# Reading a nanobody interface on MLP328

The target is MLP-like protein 328 (MLP328) from Arabidopsis thaliana. The site comprises its N-terminal strand and nearby parts of other strands, loops and a helix.

Target sequence: MATSGTYVTEVPLKGSAEKHYKRWRSENHLFPDAIGHHIQGVTIHDGEWDSHGAIKIWNYTCDGKPEVFKERREIDDENMAVTFRGLEGHVMEQLKVYDVIFQFIQKSPDDIICKITMIWEKQNDDMPEPSNYMKFVKSLAADMDDHVLKA

Starting nanobody: AVQLQASGGGFVQPGGSLRLSCAASGFTFSDYAMGWFRQAPGKEREFVSAISWSGDSTYYADSVKGRFTISRDNSKNTVYLQMNSLRAEDTATYYCAADEWITYSTPKEYDYWGQGTQVTVSS

Here is the predicted structure of the unmutated complex.
Amino acid sequence: MATSGTYVTEVPLKGSAEKHYKRWRSENHLFPDAIGHHIQGVTIHDGEWDSHGAIKIWNYTCDGKPEVFKERREIDDENMAVTFRGLEGHVMEQLKVYDVIFQFIQKSPDDIICKITMIWEKQNDDMPEPSNYMKFVKSLAADMDDHVLKA
Amino acid sequence: AVQLQASGGGFVQPGGSLRLSCAASGFTFSDYAMGWFRQAPGKEREFVSAISWSGDSTYYADSVKGRFTISRDNSKNTVYLQMNSLRAEDTATYYCAADEWITYSTPKEYDYWGQGTQVTVSS
Repeated sequence: MATSGTYVTEVPLKGSAEKHYKRWRSENHLFPDAIGHHIQGVTIHDGEWDSHGAIKIWNYTCDGKPEVFKERREIDDENMAVTFRGLEGHVMEQLKVYDVIFQFIQKSPDDIICKITMIWEKQNDDMPEPSNYMKFVKSLAADMDDHVLKA
Repeated sequence: AVQLQASGGGFVQPGGSLRLSCAASGFTFSDYAMGWFRQAPGKEREFVSAISWSGDSTYYADSVKGRFTISRDNSKNTVYLQMNSLRAEDTATYYCAADEWITYSTPKEYDYWGQGTQVTVSS
């Protein structure tokens, strides 16, 4: 029987929730320059940079290993949330469901929370839980913080 | 050494209330999400409630929603579970746990676990 679960965390960020949301929603082409030791490239497979339903391919390094990830995104502007729905990639060899939701919430004029929700299901019972990917996406949000403030 | 010390369990009649406490030491409490789990004899451990490191996000199993309230006091390194309107099916050993993030389904063990405190709801 396959095992599934949900992880939730919050990453404290500074500045404007709308600017952080825009970066994740629409400006993924800026990721390699900002956090290039994590993300080496992002390309459009289908759609536009800012389109709901766009498909993008990510080239990244997780735990010292270069990987590729293809996702379709869902945009929820009302809640300032973007969902990356896993389609293909190294992570999909481990998981048959891998959806990551980034939601940006303004707590005060200068303080934000990025709420990260990861919904997952293993390919089979022998596969590890995706804790390494959760640590990775937390670090992406944390490290992008300074770049959004400076830009 | 990491310690999670759960307390506040006991014997209570249906409809009653209990407040569980879990005092933490040996790690930076304010960096961790905290959870409550329970296990009845012969059953698997199940999720009850969880709270984010900031206290801003809380989650509940459907079976306890509206009756139980999780809270935390980072100045006292303590997480609480207020249990109201208790029912016989709430009888279990209750465990507090700590992890880098909230997990609410069966598969992931939290990094740290307490020994548990017994709650018995009986008429």

All structures here are predicted, and every verdict on binding is computed from them rather than measured. Numbering runs sequentially along each chain and follows no antibody scheme. Mutations are made in the working design, the best nanobody so far.

## CDR1 and CDR3 along the N-terminal strand

Problem 1. Ala33 in CDR1 has no steady contact with the target. What does Ala33 to Met do?

Solution. It is predicted to weaken binding, so Ala33 stays. Met33 reaches target Thr9 and binder Glu100 gains a salt bridge to target Lys138, but binder Ser54, Tyr59 and Trp101 lose contacts with target Glu10, Val8 and Lys138, respectively. The added bulk may shift the neighboring loops.

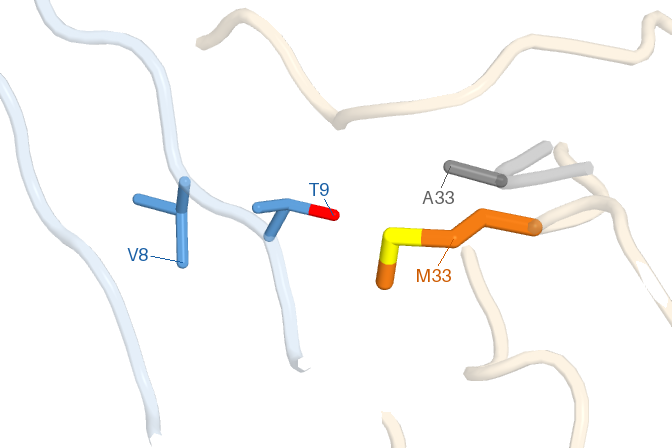
Ala33 to Met near target Val8 and Thr9, with the old side chain gray, the new one orange and target residues blue. Only one of the repeated predictions is pictured each time, with dashes for its possible hydrogen bonds; the text counts only contacts that most of the models share.

Problem 2. Ile102 in CDR3 rests against target Val8, and their backbones share a hydrogen bond. How does Ile102 to Val fare?

Solution. It comes out ahead in the prediction and joins the working design. Valine keeps both interactions, while binder Tyr104 loses touch with target Val8 and binder Lys108 with target Tyr7. These contacts do not explain the gain.

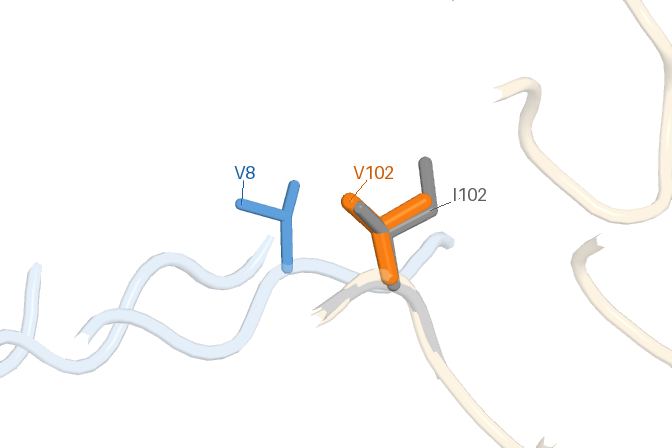
Ile102 to Val beside target Val8.

Problem 3. Val102 now pairs with target Val8. What follows from Val102 to Tyr?

Solution. The mutant is far less likely to bind, by the model, and Val102 stays. No reliable bound arrangement emerges. Perhaps the ring is too large for a spot where the backbones must lie close.

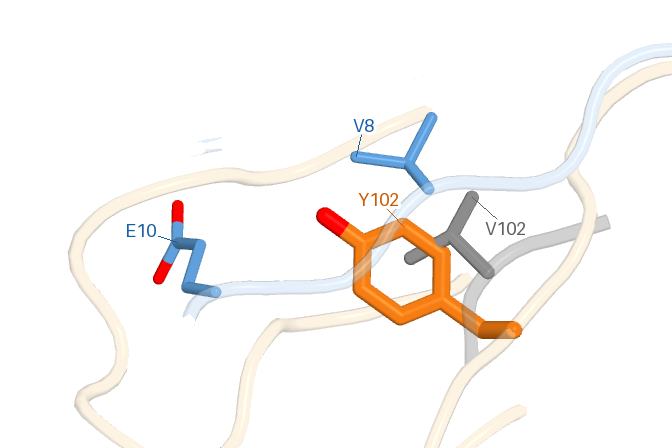
Val102 to Tyr with target Val8 and Glu10.

Problem 4. In CDR3, Trp101 touches target Tyr7, Thr9, Ser131, Met134, Lys135 and Lys138. Binder Val102 pairs with target Val8, and binder Thr106 meets target Ala2. What happens with Trp101 to Tyr, Val102 to Ile and Thr106 to Ser together?

Solution. The combination is expected to reduce affinity greatly and is dropped. The model cannot place the nanobody with confidence. Losing the broad tryptophan ring between strand and helix is a plausible cause, though this trial does not isolate it.

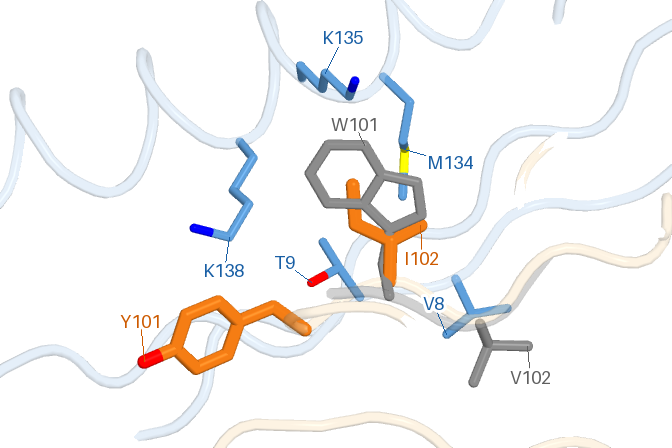
Trp101 to Tyr and Val102 to Ile, the old binder laid onto the new pose, with target Val8, Thr9, Met134, Lys135 and Lys138.

Problem 5. Binder Val102, Thr103, Tyr104 and Ser105 lie along target Val8, Tyr7, Thr6 and Gly5, respectively, while binder Glu109 has no steady partner. What comes of Val102 to Ile, Thr103 to Arg, Tyr104 to Leu, Ser105 to Gly and Glu109 to Gln?

Solution. This variant is expected to be a much stronger binder and becomes the working design. Ile102 and Leu104 preserve the backbone hydrogen bonds. Arg103 lies against target Tyr7 and adds a salt bridge to target Glu129, which Gln109 also grazes, while Gly105 brushes target Ser4. Better charge matching may contribute, but the credit belongs to the set.

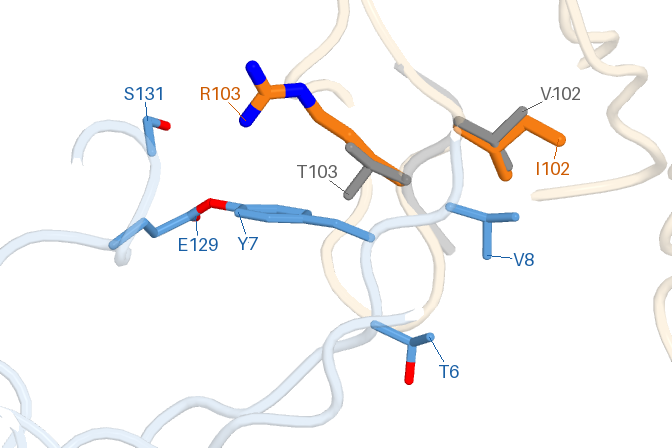
Val102 to Ile and Thr103 to Arg with target Thr6, Tyr7, Val8, Glu129 and Ser131.

## Around target Trp120, Glu129 and Glu10

Problem 6. Binder Thr106 now leans on target Trp120. What does Thr106 to Ser do alone?

Solution. Predicted binding is about the same, and Thr106 stays. Serine exchanges that packing for a hydrogen bond to target Glu129, possibly an even trade.

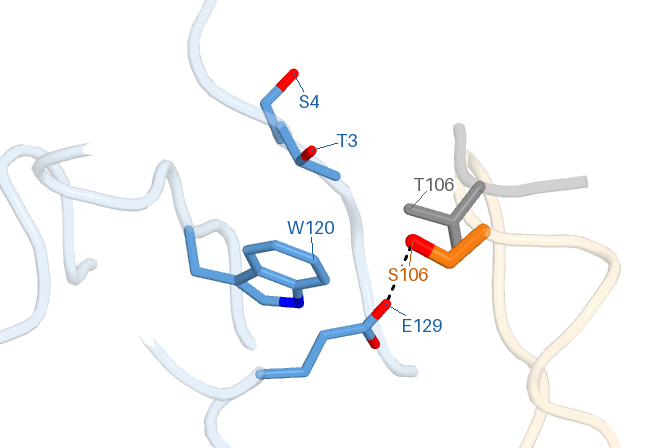
Thr106 to Ser with target Thr3, Ser4, Trp120 and Glu129.

Problem 7. Ser57 in CDR2 hydrogen-bonds to target Glu10, and binder Thr106 touches target Trp120. How does Ser57 to Thr fare alongside Thr106 to Ser?

Solution. The pair comes out level in the prediction and is not kept. Thr57 retains the bond, as suits another hydroxyl side chain. Ser106 has no lasting contact, while binder Gln109 gains a hydrogen bond to target Glu129.

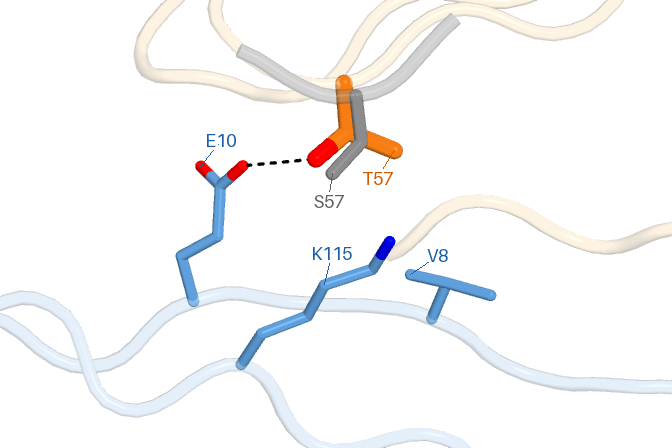
Ser57 to Thr with target Val8, Glu10 and Lys115.

Problem 8. Ser52 in CDR2 also hydrogen-bonds to target Glu10. What is the effect of Ser52 to Tyr?

Solution. The mutation is predicted to weaken binding sharply and is discarded. No dependable pose is found. Tyrosine carries its hydroxyl on a long ring, which probably cannot fit where serine sits.

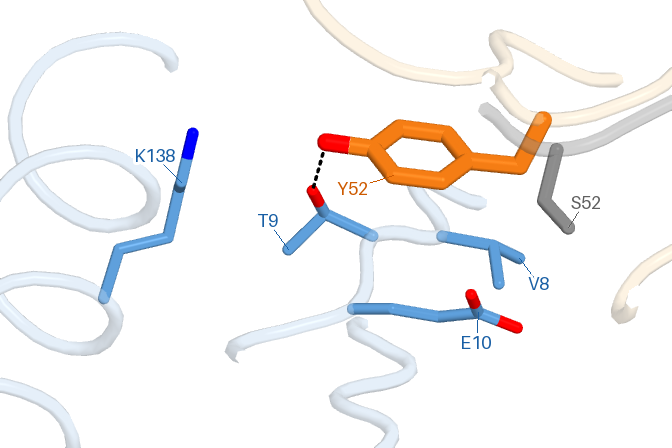
Ser52 to Tyr with target Val8, Thr9, Glu10 and Lys138.

Problem 9. Binder Arg103 contacts target Tyr7 and Glu129, binder Leu104 pairs with target Thr6, and binder Gly105 skims target Ser4. What follows from Arg103 to Thr, Leu104 to Tyr and Gly105 to Ser?

Solution. This reversal comes out far behind in the prediction, so the working design stands. Contacts with target Tyr7 and Thr6 survive, and Ser105 grazes target Ser4 and Gly5, but the salt bridge disappears. That loss is a likely reason, although all three positions change together.

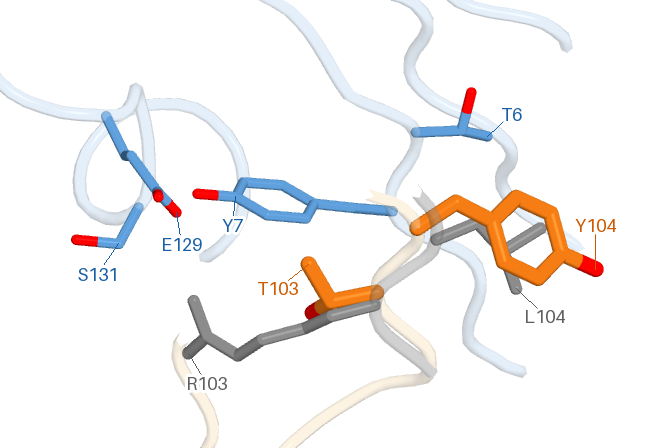
Arg103 to Thr and Leu104 to Tyr with target Thr6, Tyr7, Glu129 and Ser131.

Problem 10. Binder Ser57 bonds to target Glu10, and Lys108 in CDR3 now has no steady partner. What do Ser57 to Thr and Lys108 to Asp do?

Solution. Together they are expected to enhance affinity slightly, and both are carried forward. Thr57 keeps the hydrogen bond and Asp108 makes no regular contact, leaving the small gain unexplained.

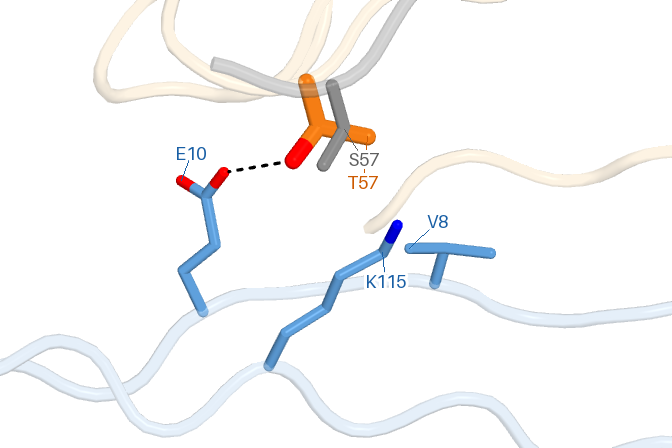
Ser57 to Thr beside target Val8, Glu10 and Lys115.

Problem 11. Asp31 in CDR1 lacks a steady contact, while binder Gln109 rests on target Glu129. How do Asp31 to Glu and Gln109 to Glu fare?

Solution. By the model, the variant is about as likely to bind, and neither mutation is kept. Glu31 remains unengaged. Glu109 still touches target Glu129 despite their like charges, which suggests a tolerant position.

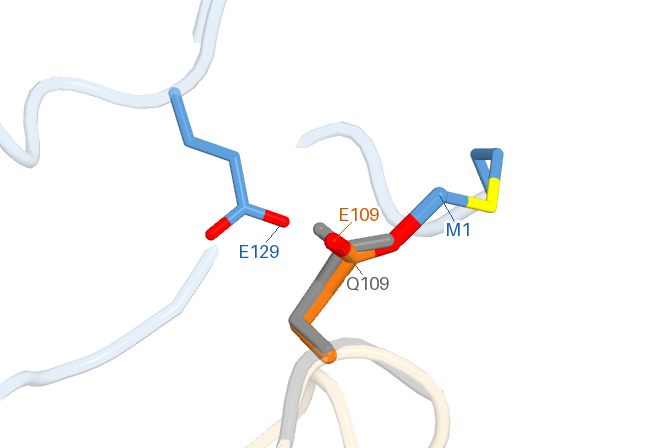
Gln109 to Glu with target Met1 and Glu129.

Problem 12. Binder Thr57 hydrogen-bonds to target Glu10. What happens with Thr57 to His?

Solution. The mutant is expected to be a weaker binder, so Thr57 stays. Histidine keeps the bond and presses against target Glu10 and Lys115. Binder Ser52 and Ser54 gain contacts with target Glu10, and binder Tyr59 bonds to target Lys115. The added contacts do not explain the decline, though crowding is possible.

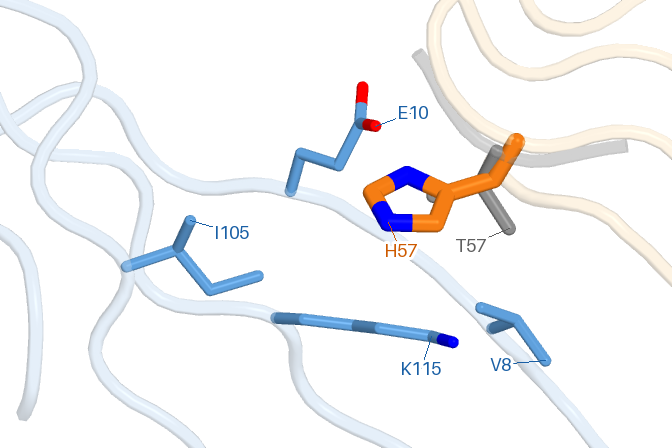
Thr57 to His with target Val8, Glu10, Ile105 and Lys115.

## The flanks of the site

Problem 13. Binder Thr106 now sits against both target Trp120 and Glu129. What does Thr106 to Ser do in this setting?

Solution. Expected affinity hardly moves, and the working design is unchanged. Serine only brushes target Ala2, Trp120 and Glu129, so threonine's methyl group seems to matter little.

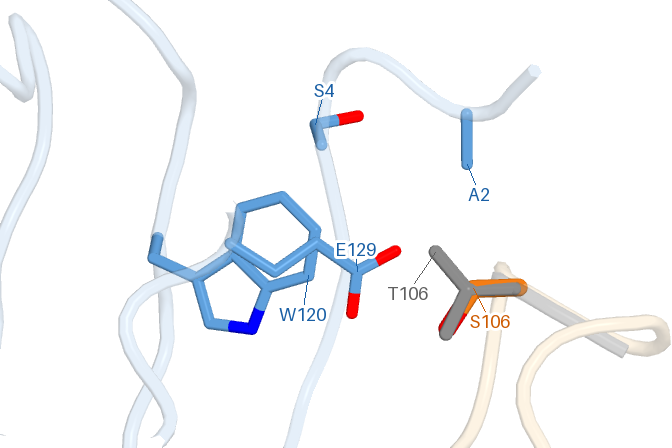
Thr106 to Ser with target Ala2, Ser4, Trp120 and Glu129.

Problem 14. Binder Thr106 touches target Trp120 and Glu129, while binder Pro107 has no steady contact. What about Thr106 to Ser with Pro107 to Phe?

Solution. The pair is predicted to strengthen binding slightly and enters the working design. Ser106 rests on target Trp120 and hydrogen-bonds to target Glu129, against which binder Gln109 no longer packs. Since the serine alone is neutral, Phe107 appears to make the difference. It has no steady contact itself and may act through loop shape.

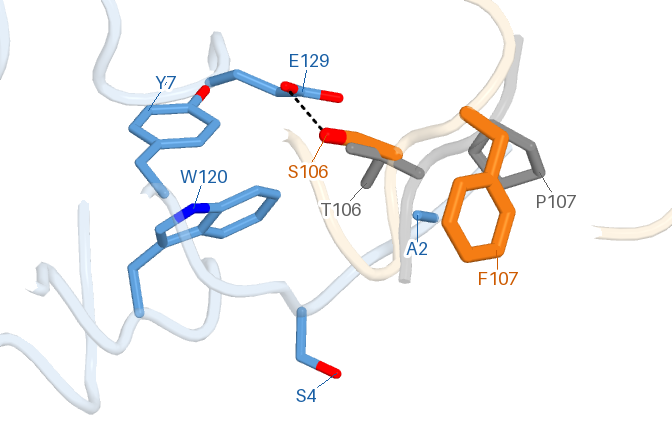
Thr106 to Ser and Pro107 to Phe with target Ala2, Ser4, Tyr7, Trp120 and Glu129.

Problem 15. Ser54 in CDR2 hydrogen-bonds to target Glu10. How does Ser54 to His fare?

Solution. It comes out behind in the prediction, and Ser54 stays. His54 bonds to target Glu10 through its backbone and touches target Ile113. Binder Trp53 loses its own packing there, as does binder Ile102 on target Val8. The ring may displace its neighbors.

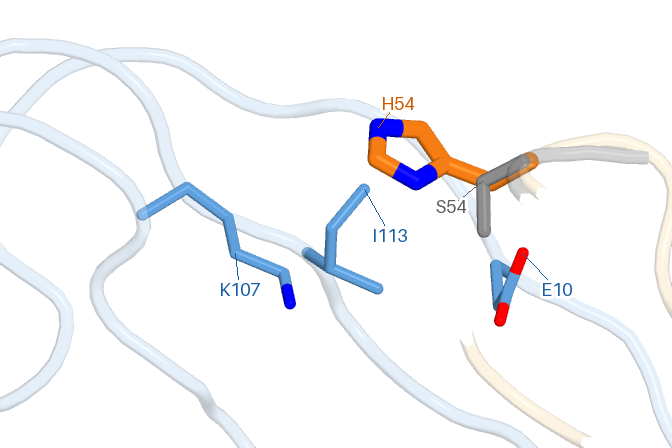
Ser54 to His with target Glu10, Lys107 and Ile113.

Problem 16. Binder Gln109 lightly touches target Met1 and Glu129. What does Gln109 to Ile do?

Solution. Modelled binding is essentially unchanged, so Gln109 remains. Isoleucine sits more firmly against both residues, and binder Arg103 gains a hydrogen bond to target Ser131. Extra packing here apparently adds little.

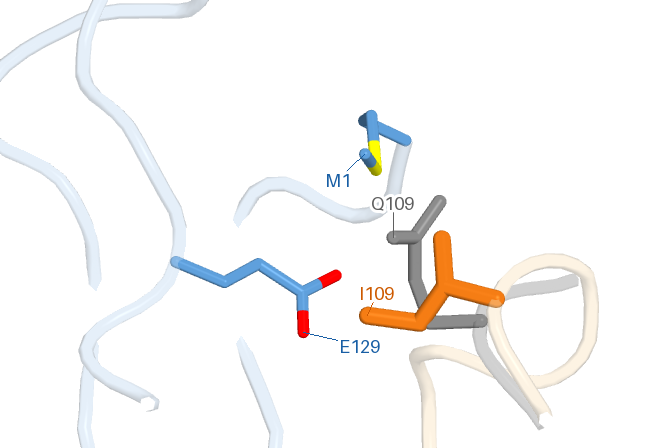
Gln109 to Ile with target Met1 and Glu129.

## The whole interface

The best design comes from trial 14 and is expected to be a much stronger binder than the start, with a confidently predicted interface. It carries Ser57 to Thr, Thr103 to Arg, Tyr104 to Leu, Ser105 to Gly, Thr106 to Ser, Pro107 to Phe, Lys108 to Asp and Glu109 to Gln.

Final nanobody: AVQLQASGGGFVQPGGSLRLSCAASGFTFSDYAMGWFRQAPGKEREFVSAISWSGDTTYYADSVKGRFTISRDNSKNTVYLQMNSLRAEDTATYYCAADEWIRLGSFDQYDYWGQGTQVTVSS

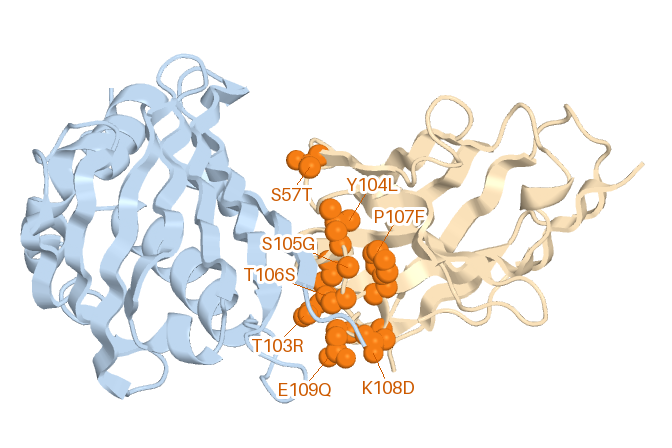
The final complex, target pale blue and binder pale orange, with side chains that differ from the start as orange spheres.

The predictions favor a CDR3 whose backbone at positions 102 and 104 pairs with target Val8 and Thr6. They favor tryptophan at binder position 101, spanning strand and helix, and a compact branched residue, valine or isoleucine, at 102. Binder Arg103, Leu104 and Gly105 are favored as a group, with the arginine reaching target Glu129.

In CDR2, they favor small hydroxyl side chains at 52, 54 and 57 around target Glu10. The modelled interface also retains binder Trp53 against target Pro12, binder Asp56 paired with target Lys107, and binder Tyr59 on target Val8. Binder positions 106 and 109 tolerate the substitutions tried. The predictions argue against bulky replacements at binder positions 33, 52, 54, 57 and 102, even when these add contacts.